Engineer: The target is an isochorismatase-like domain-containing protein: MGYGLMLVDVQRNMLDGETAIEGAAAFRDTMSGLLERAREARIPIVHVQNDGDPGDPDEPGTPGWEFVFRPLPGEPVVRKDVTNTFESNPALADVLHAMGVSTLIVAGLQSEYCIQATALGALERGFDVIVPADGHATYDDAEPAAEISERVAIELAAEGVTIVDLVELRFD

The starting nanobody is: QLQLVESGGGLVQAGGSMRLSCAASRNVDSYRVGWHRQAPGKQRELVAKIAGRRTNYADSVKGRFTISRDNTKNTVYLQMNSLKVEDTAVYYCAADRPYSRTVYWGQGTQVTVSS

A model of the two together, with the target as the first chain:
């Protein structure tokens, strides 16, 4: 019954300024609400920070690399430079299991990259996984962002990830 | 800095097959990786793109070309089947991310399709 929250790549480059996703303000509010609920429930929270390459908007040491929401004491920060958080952090699954986490809520950016890869990585490591339907987002590409996010949710559900709206998400 | 090196080009008869490889100096799974080509006297054109688990193809190659990725080898492939003389070009691998100031390009590999 142990829940944990992974906030993946919720960094200023994607939610603030010229490089922000469409609908960044609304998504930021959604993530803020999710984070607040997780803190009130006192479940473990992991903040995942992506390290971009030189010239990327999330290059370490740039404003775009910084978190939108400051981690509190007791909320671990892990870093990665590949899409699957667990590949960059081999001990993370064991640490989370030792903390009593059996169900991981994975939310953040980008739907088709780090969210999809991290959610599948968590499944492979024995977690039950929840991805909120409205808890991930991305950029437009050859397709609109909403189509990409919807397809990612469908693919994750087919692999055994639980997809629910945030309003229906329960931490009990 | 990400480096891309293409290989696998050469001479092939029309109707034949060829596989190009784009070897990256590190993991590129968070990049949009594309194969482009430039025929003599023509502008460079996108042929195939892989982004996450999504692929896109130019109409001229749909059904004949397949882009794929092997993250254990940091390599993106272009499988080219049913080759036509019109496919003759220098093929380039490119990788980028949204709003990055840098687009990484390989040096190119020549593909020549003879009749």
């Amino acid at each position: 019954m142990g829940y944990g929250l992974m906030l993946v790549d919720v960094q200023r480059n994607m939610l603030d300024g010229e490089t922000a996703i469409e609908g960044a303000a609304a998504f930021r509010d959604t993530m803020s609400g999710l984070l607040e609920r997780a803190r009130e429930a006192r479940i473990p929270i992991v903040h995942v920070q992506n390290d971009g390459d030189p010239g990327d908007p999330d290059e370490p040491g740039t404003p775009g690399w910084e978190f939108v929401f400051r981690p509190l004491p007791g909320e671990p920060v892990v870093r990665k430079d590949v899409t699957n958080t667990f590949e960059s952090n081999p001990a993370l699954a064991d640490v989370l299991h030792a903390m009593g986490v059996s169900t991981l809520i994975v939310a953040g950016l980008q739907s088709e990259y780090c969210i999809q890869a991290t959610a599948l990585g968590a499944l492979e490591r024995g977690f039950d996984v929840i991805v909120p339907a409205d808890g991930h987002a991305t950029y437009d590409d050859a397709e609109p962002a909403a189509e990409i996010s919807e397809r990612v949710a469908i693919e994750l559900a087919a692999e055994g990830v639980t997809i629910v709206d945030l309003v229906e998400l329960r931490f009990d | 800095q990400l480096q891309l090196v293409e290989s696998g080009g050469g001479l092939v008869q029309a109707g034949g097959s060829m596989r190009l490889s784009c070897a990256a100096s590190r993991n590129v799974d968070s990049y949009r990786v594309g194969w482009h080509r430039q025929a003599p006297g023509k502008q460079r054109e996108l042929v195939a793109k892989i982004a996450g688990r999504r692929t896109n193809y130019a109409d001229s190659v749909k059904g004949r070309f397949t882009i794929s990725r092997d993250n254990t080898k940091n390599t993106v492939y272009l499988q080219m089947n049913s080759l036509k003389v019109e496919d003759t070009a220098v093929y380039y691998c490119a990788a980028d991310r949204p709003y990055s100031r840098t687009v990484y390009w390989g040096q190119g590999t020549q593909v020549t399709v003879s009749s």

Where do they meet?

Analyst: At an acidic, loop-rich surface. Binder Arg26, Arg97 and Lys49 pair with target aspartates, while Pro98 and Tyr99 rest against target Tyr139. Numbering is sequential along each chain, with no antibody scheme. All structures are modelled, so every binding effect is a prediction, not a measurement.

Engineer: Round one mutates the binder with S30Y, Y31M and R53H. What happens?

Analyst: Tyr31 hydrogen-bonds to target Asp53; Ser30 and Arg53 only graze the surface. Predicted affinity is essentially unchanged, so the start remains the baseline. Met31's backbone bonds to target Tyr113 and His53 meets target Gln116, perhaps offsetting the lost Asp53 bond.

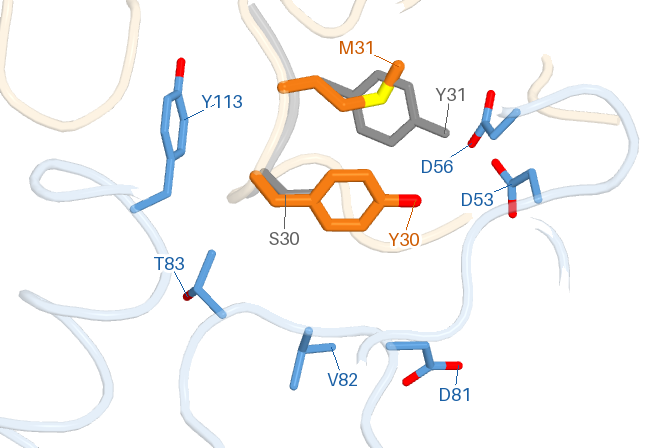
S30Y and Y31M near target Asp53 and Tyr113, with old side chains gray, new ones orange and target residues blue. These views use one predicted model apiece and draw its polar contacts as dashes; the text counts only contacts that most of the models share.

Engineer: What about Y31N, G52R and T102F?

Analyst: Tyr31 has its Asp53 bond, while binder Gly52 and Thr102 make scant contact. The modelled interface improves, making this the baseline. Asn31 loses the bond, but Arg52 bonds to target Glu112's backbone and lies against Tyr113, Phe102 covers target Pro54 and Gly55, and Arg53 pairs with target Glu155. The larger side chains probably fill unused space, though no mutation earns individual credit.

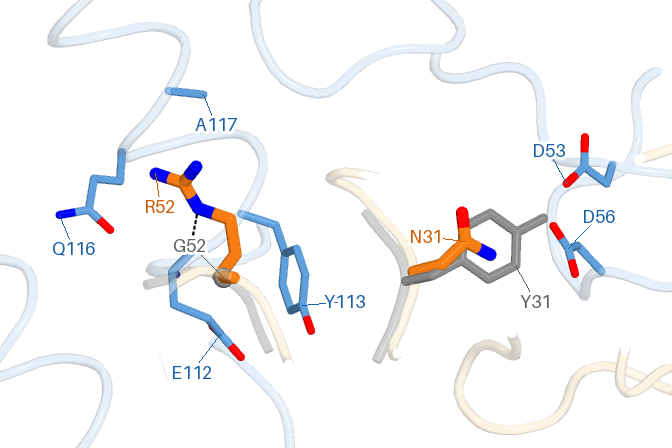
G52R and Y31N near target Asp53, Glu112 and Tyr113.

Engineer: And Y99L with R101Y?

Analyst: Tyr99 contacts target Thr19 and Tyr139; Arg101 shares a backbone hydrogen bond with target Gly55. Predicted affinity decreases sharply. No reliable pose emerges, leaving the cause unclear.

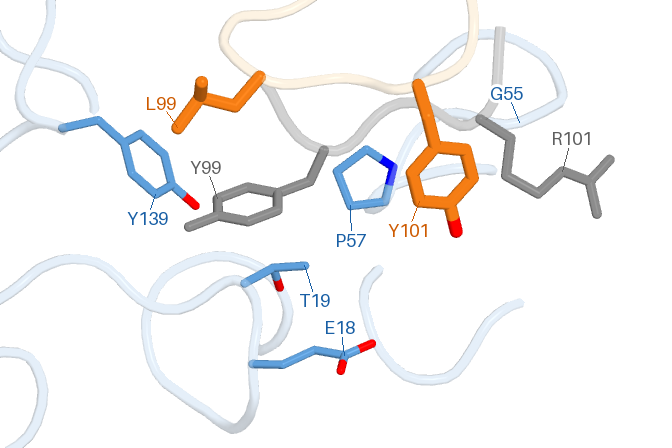
Y99L and R101Y overlaid on the baseline pose, near target Thr19, Gly55 and Tyr139.

Engineer: What does A51S do?

Analyst: Ala51 brushes target Tyr113. The mutation is predicted to weaken binding. Ser51 bonds to target Asp141, but Arg54 loses its packing against target Arg151. The new bond may not repay the cost of stripping water from the hydroxyl.

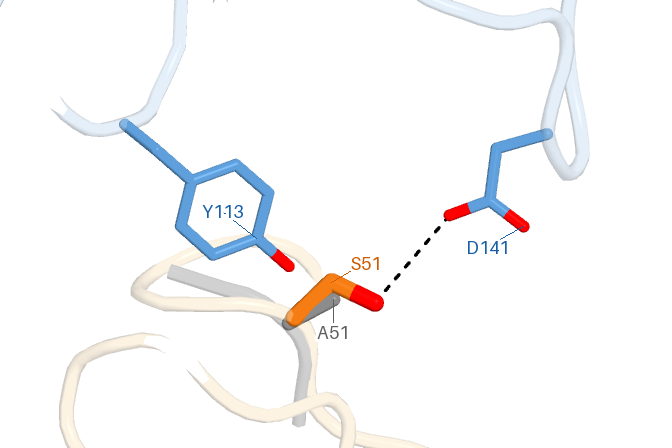
A51S near target Tyr113 and Asp141.

Engineer: How about R97K, R101Y and F102V?

Analyst: Arg97 salt-bridges to target Asp56 and Asp58; Arg101 and Phe102 both lean on target Gly55. The modelled interface deteriorates. Lys97 pairs with target Asp53 and Asp56, but Tyr101 and Val102 hardly reach the target, so lost packing may contribute.

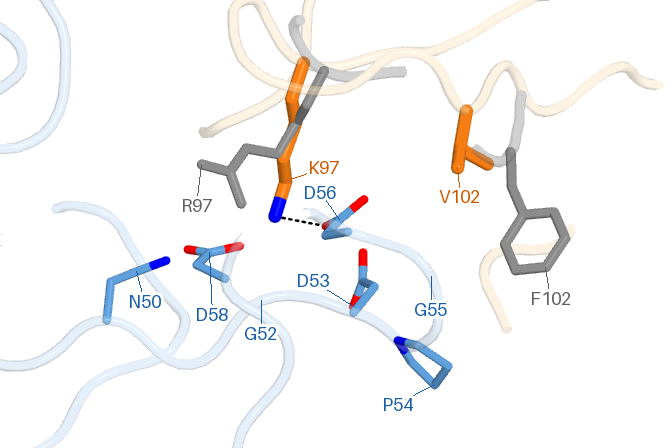
R97K and F102V near target Asp53, Gly55, Asp56 and Asp58.

Engineer: N27D, N31D and F102W?

Analyst: Asn27 contacts target Val82, Asn31 skims target Tyr113, and Phe102 covers target Pro54 and Gly55. The combination is predicted to destabilize the complex greatly, with no dependable pose. Added negative charge may be repelled by this acidic site, or tryptophan may fit poorly.

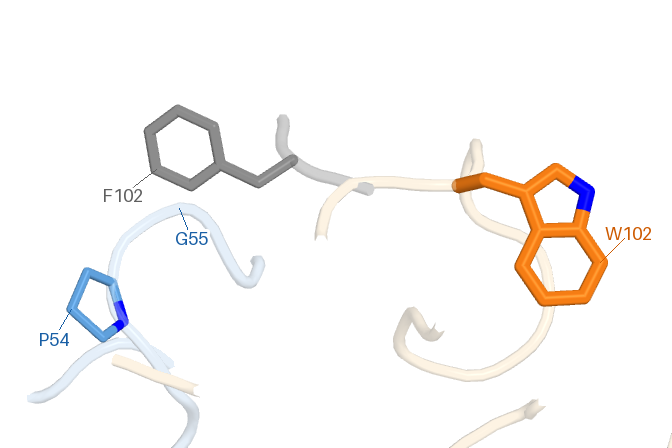
F102W overlaid on the baseline pose, beside target Pro54 and Gly55.

Engineer: What follows from S100R and F102T?

Analyst: Ser100 hydrogen-bonds to target Gly55 and Asp56, on the loop Phe102 covers. Predicted affinity decreases steeply, and the binder's placement is uncertain. Arginine may crowd that loop while threonine covers less of it.

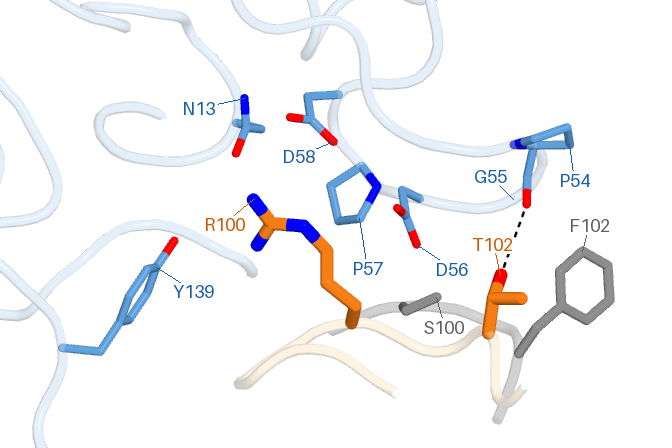
S100R and F102T near target Pro54, Gly55 and Asp56.

Engineer: And R97N alone?

Analyst: Arg97 pairs with target Asp56 and Asp58. Replacing it is predicted to weaken binding severely. There is no trustworthy pose, but short, neutral asparagine cannot form salt bridges, a likely explanation.

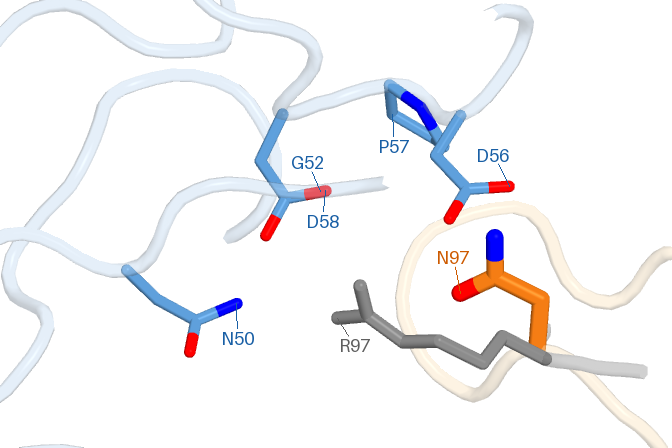
R97N near target Asp56 and Asp58.

Engineer: What about K49Y, R54Q and Y99N?

Analyst: Lys49 now only grazes target Asp141, Arg54 pairs with target Glu143 beside Arg151, and Tyr99 contacts target Thr19 and Tyr139. The modelled interface deteriorates badly. Without a credible pose, the three effects cannot be separated.

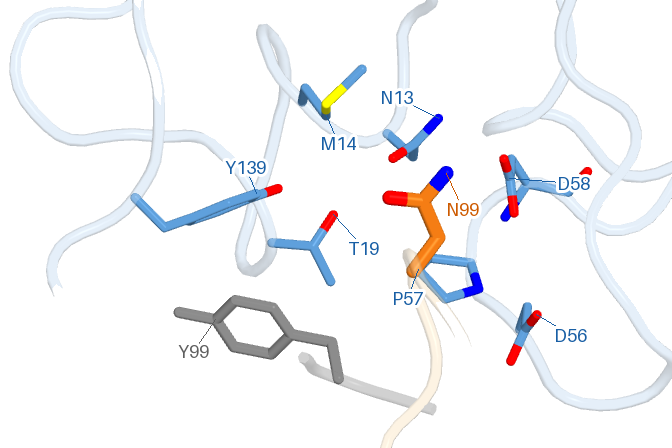
Y99N overlaid on the baseline pose, near target Thr19 and Tyr139.

Engineer: What does F102W do by itself?

Analyst: Phe102 sits against target Pro54 and Gly55. Predicted affinity decreases greatly, with no settled pose. The larger ring may be too bulky, which could also account for round six.

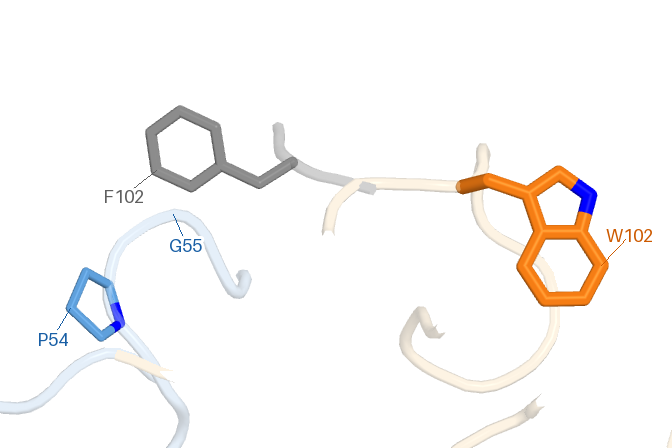
F102W superimposed on the baseline pose, with target Pro54 and Gly55.

Engineer: A51V, F102L and Y104F?

Analyst: Ala51 brushes target Tyr113, Phe102 covers target Pro54, and Tyr104 bonds to that proline's backbone. The set is predicted to destabilize the complex severely. Its geometry is unresolved, though removing Tyr104's hydroxyl plausibly contributes.

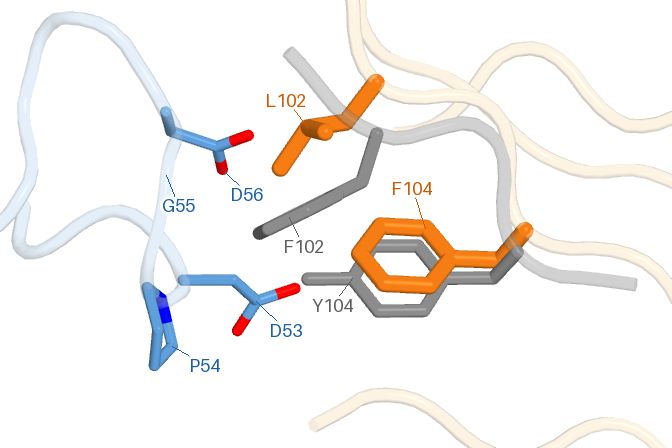
F102L and Y104F near target Asp53, Pro54 and Gly55.

Engineer: How do R52E, R101S and Y104H fare?

Analyst: The old residues bond to the target backbone at Glu112, Gly55 and Pro54, respectively. Predicted affinity decreases drastically, and no clear pose forms. Placing glutamate near target Glu112 is one possible cause.

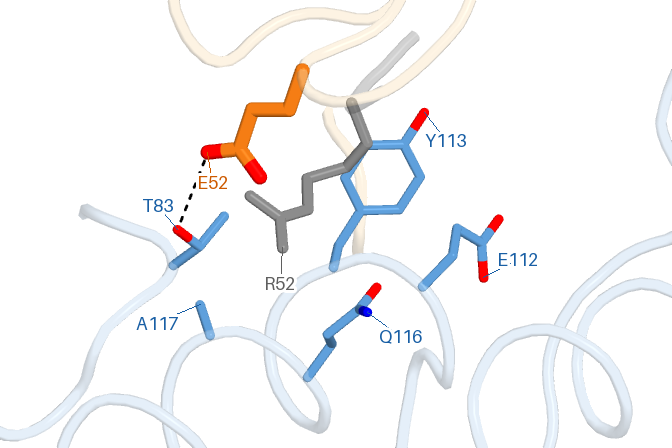
R52E near target Glu112 and Tyr113.

Engineer: And R52K?

Analyst: Arg52 engages target Glu112's backbone and Tyr113. Lysine is predicted to weaken binding greatly, leaving the placement uncertain. Charge alone seems insufficient; arginine's flat guanidinium group may provide both bonding and packing.

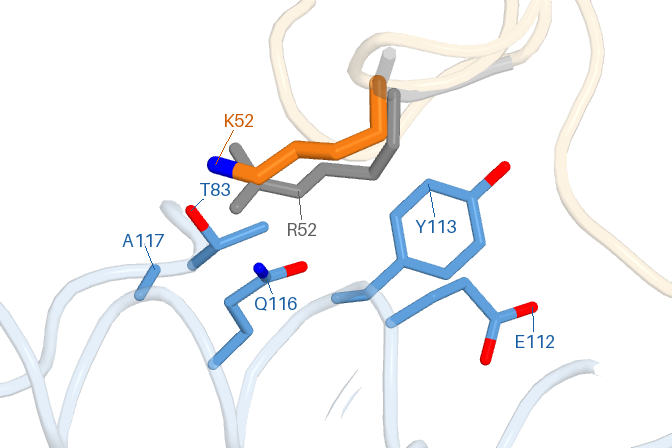
R52K near target Glu112 and Tyr113.

Engineer: What about S30Y with R54W?

Analyst: Ser30 skims target Thr83 and Tyr113; Arg54 pairs with target Glu143 but abuts the target's positive Arg151. The pair is predicted to stabilize the complex and joins the baseline. Tyr30 nestles among target Asn50, Thr83, Tyr113 and Cys114, bonding to Gln110. Trp54 bonds to target Asp141 and lies against it and Ala142. Fuller packing and less repulsion may both help. S30Y brought no net gain with its round-one partners, so context probably matters.

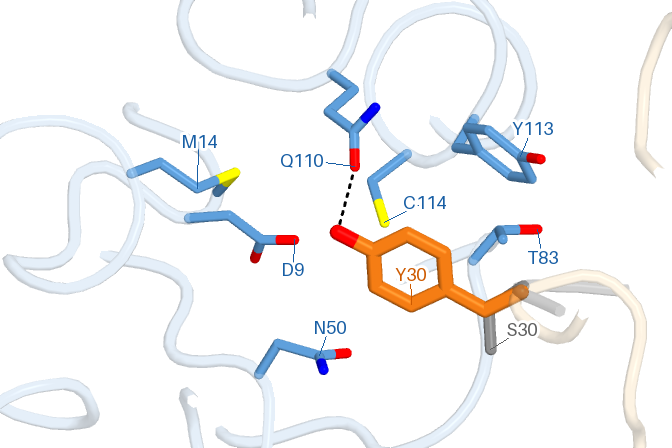
S30Y among target Asn50, Thr83, Gln110, Tyr113 and Cys114.

Engineer: What does N31Y do?

Analyst: Asn31 now has no consistent target contact. Predicted affinity increases, and this becomes the baseline. The restored tyrosine bonds to target Asp53 again, probably thanks to its reach, and Arg26 gains a salt bridge to target Asp81. Round two may have gained despite Y31N.

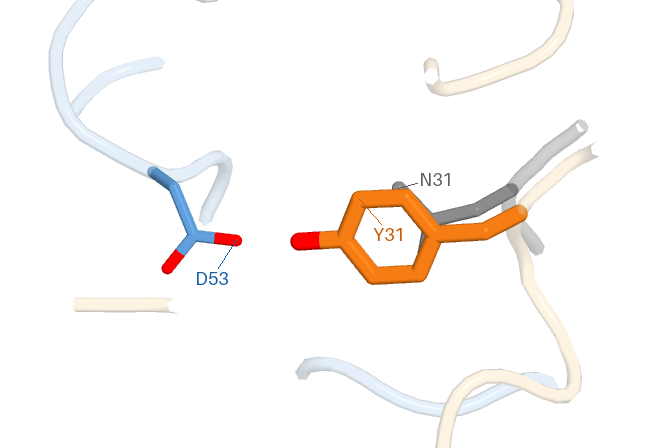
N31Y beside target Asp53.

Engineer: R26A, Y31R and Y99S?

Analyst: Arg26 pairs with target Asp53 and Asp81, and Tyr31 bonds to Asp53. Tyr99 now sits among target Met14, Pro57 and Tyr139, bonding to Asn50 and Asp58. The modelled interface deteriorates sharply, and the pose shifts. Arg31 pairs with target Asp53 and Asp56, but Ala26 loses contact and Ser99 covers less surface, losses that probably outweigh the new bonds.

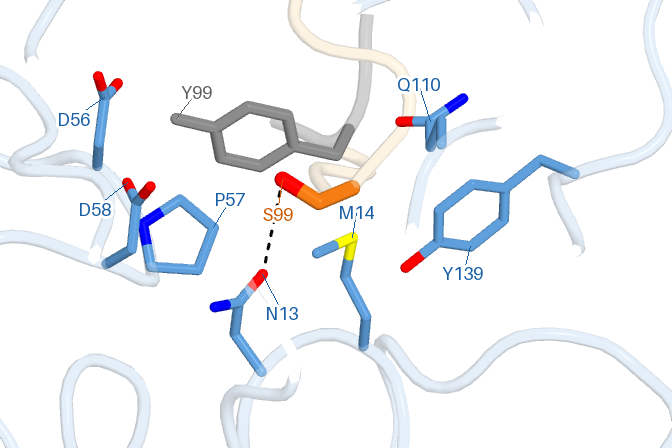
Y99S near target Met14, Pro57, Asp58 and Tyr139.

Engineer: And R97K on its own?

Analyst: Arg97 now salt-bridges to target Asp53 and Asp56 and bonds to the target backbone at Asp51 and Asp81. The mutation is predicted to weaken binding greatly. Lysine keeps both salt bridges but neither backbone bond, suggesting that arginine's spread of hydrogen-bond donors matters.

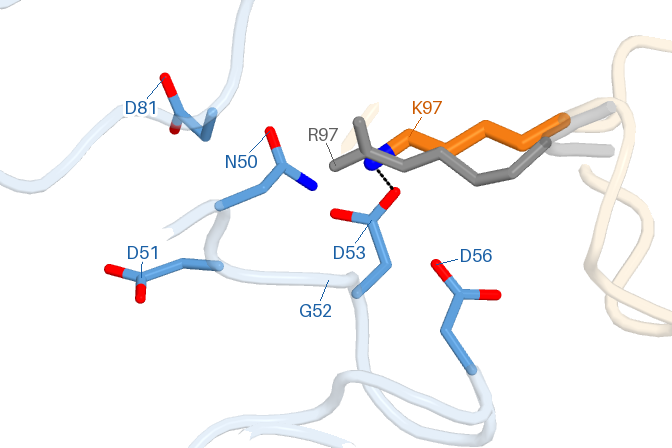
R97K near target Asp51, Asp53, Asp56 and Asp81.

Engineer: What about D29H and P98N?

Analyst: Asp29 bonds to target Thr83's side chain and backbone, near the target's like-charged Glu87; Pro98 rests on target Tyr113. Predicted affinity decreases steeply, with no reliable pose. Losing those bonds or proline's rigidity could be responsible.

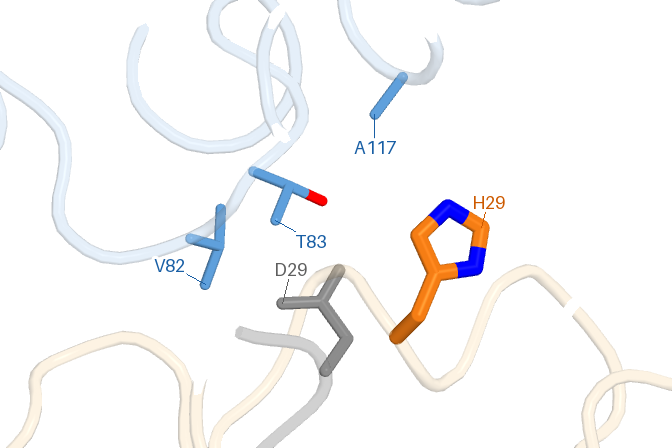
D29H near target Val82 and Thr83.

Engineer: Which design comes out best?

Analyst: The round-fifteen baseline, carrying S30Y, G52R, R54W and T102F, with Tyr31 restored. Its modelled interface is confident, and its predicted binding is far stronger than the start's: QLQLVESGGGLVQAGGSMRLSCAASRNVDYYRVGWHRQAPGKQRELVAKIARRWTNYADSVKGRFTISRDNTKNTVYLQMNSLKVEDTAVYYCAADRPYSRFVYWGQGTQVTVSS

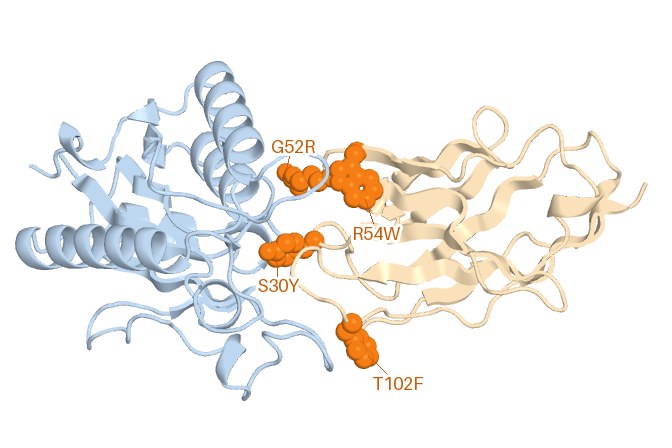
The final complex, target pale blue and binder pale orange, with side chains that differ from the start as orange spheres.

Engineer: What does this target want from a binder?

Analyst: The predictions favor arginines that combine positive charge with hydrogen bonds to the target backbone, at binder positions 52 and 97. They also favor well-fitted aromatics: Tyr31 reaching target Asp53, Tyr30 beside target Tyr113, Trp54 against target Asp141, and Phe102 over target Gly55, though the last three arrived with other mutations. Binder Arg26, Asp29, Pro98, Tyr99, Ser100 and Tyr104 look worth keeping, on evidence from combined mutations only.

They disfavor lysine at 52 or 97, asparagine at 97, serine at 51 and tryptophan at 102. More tentatively, avoid adding acidic residues against this acidic surface or shrinking the aromatics at 99 and 102.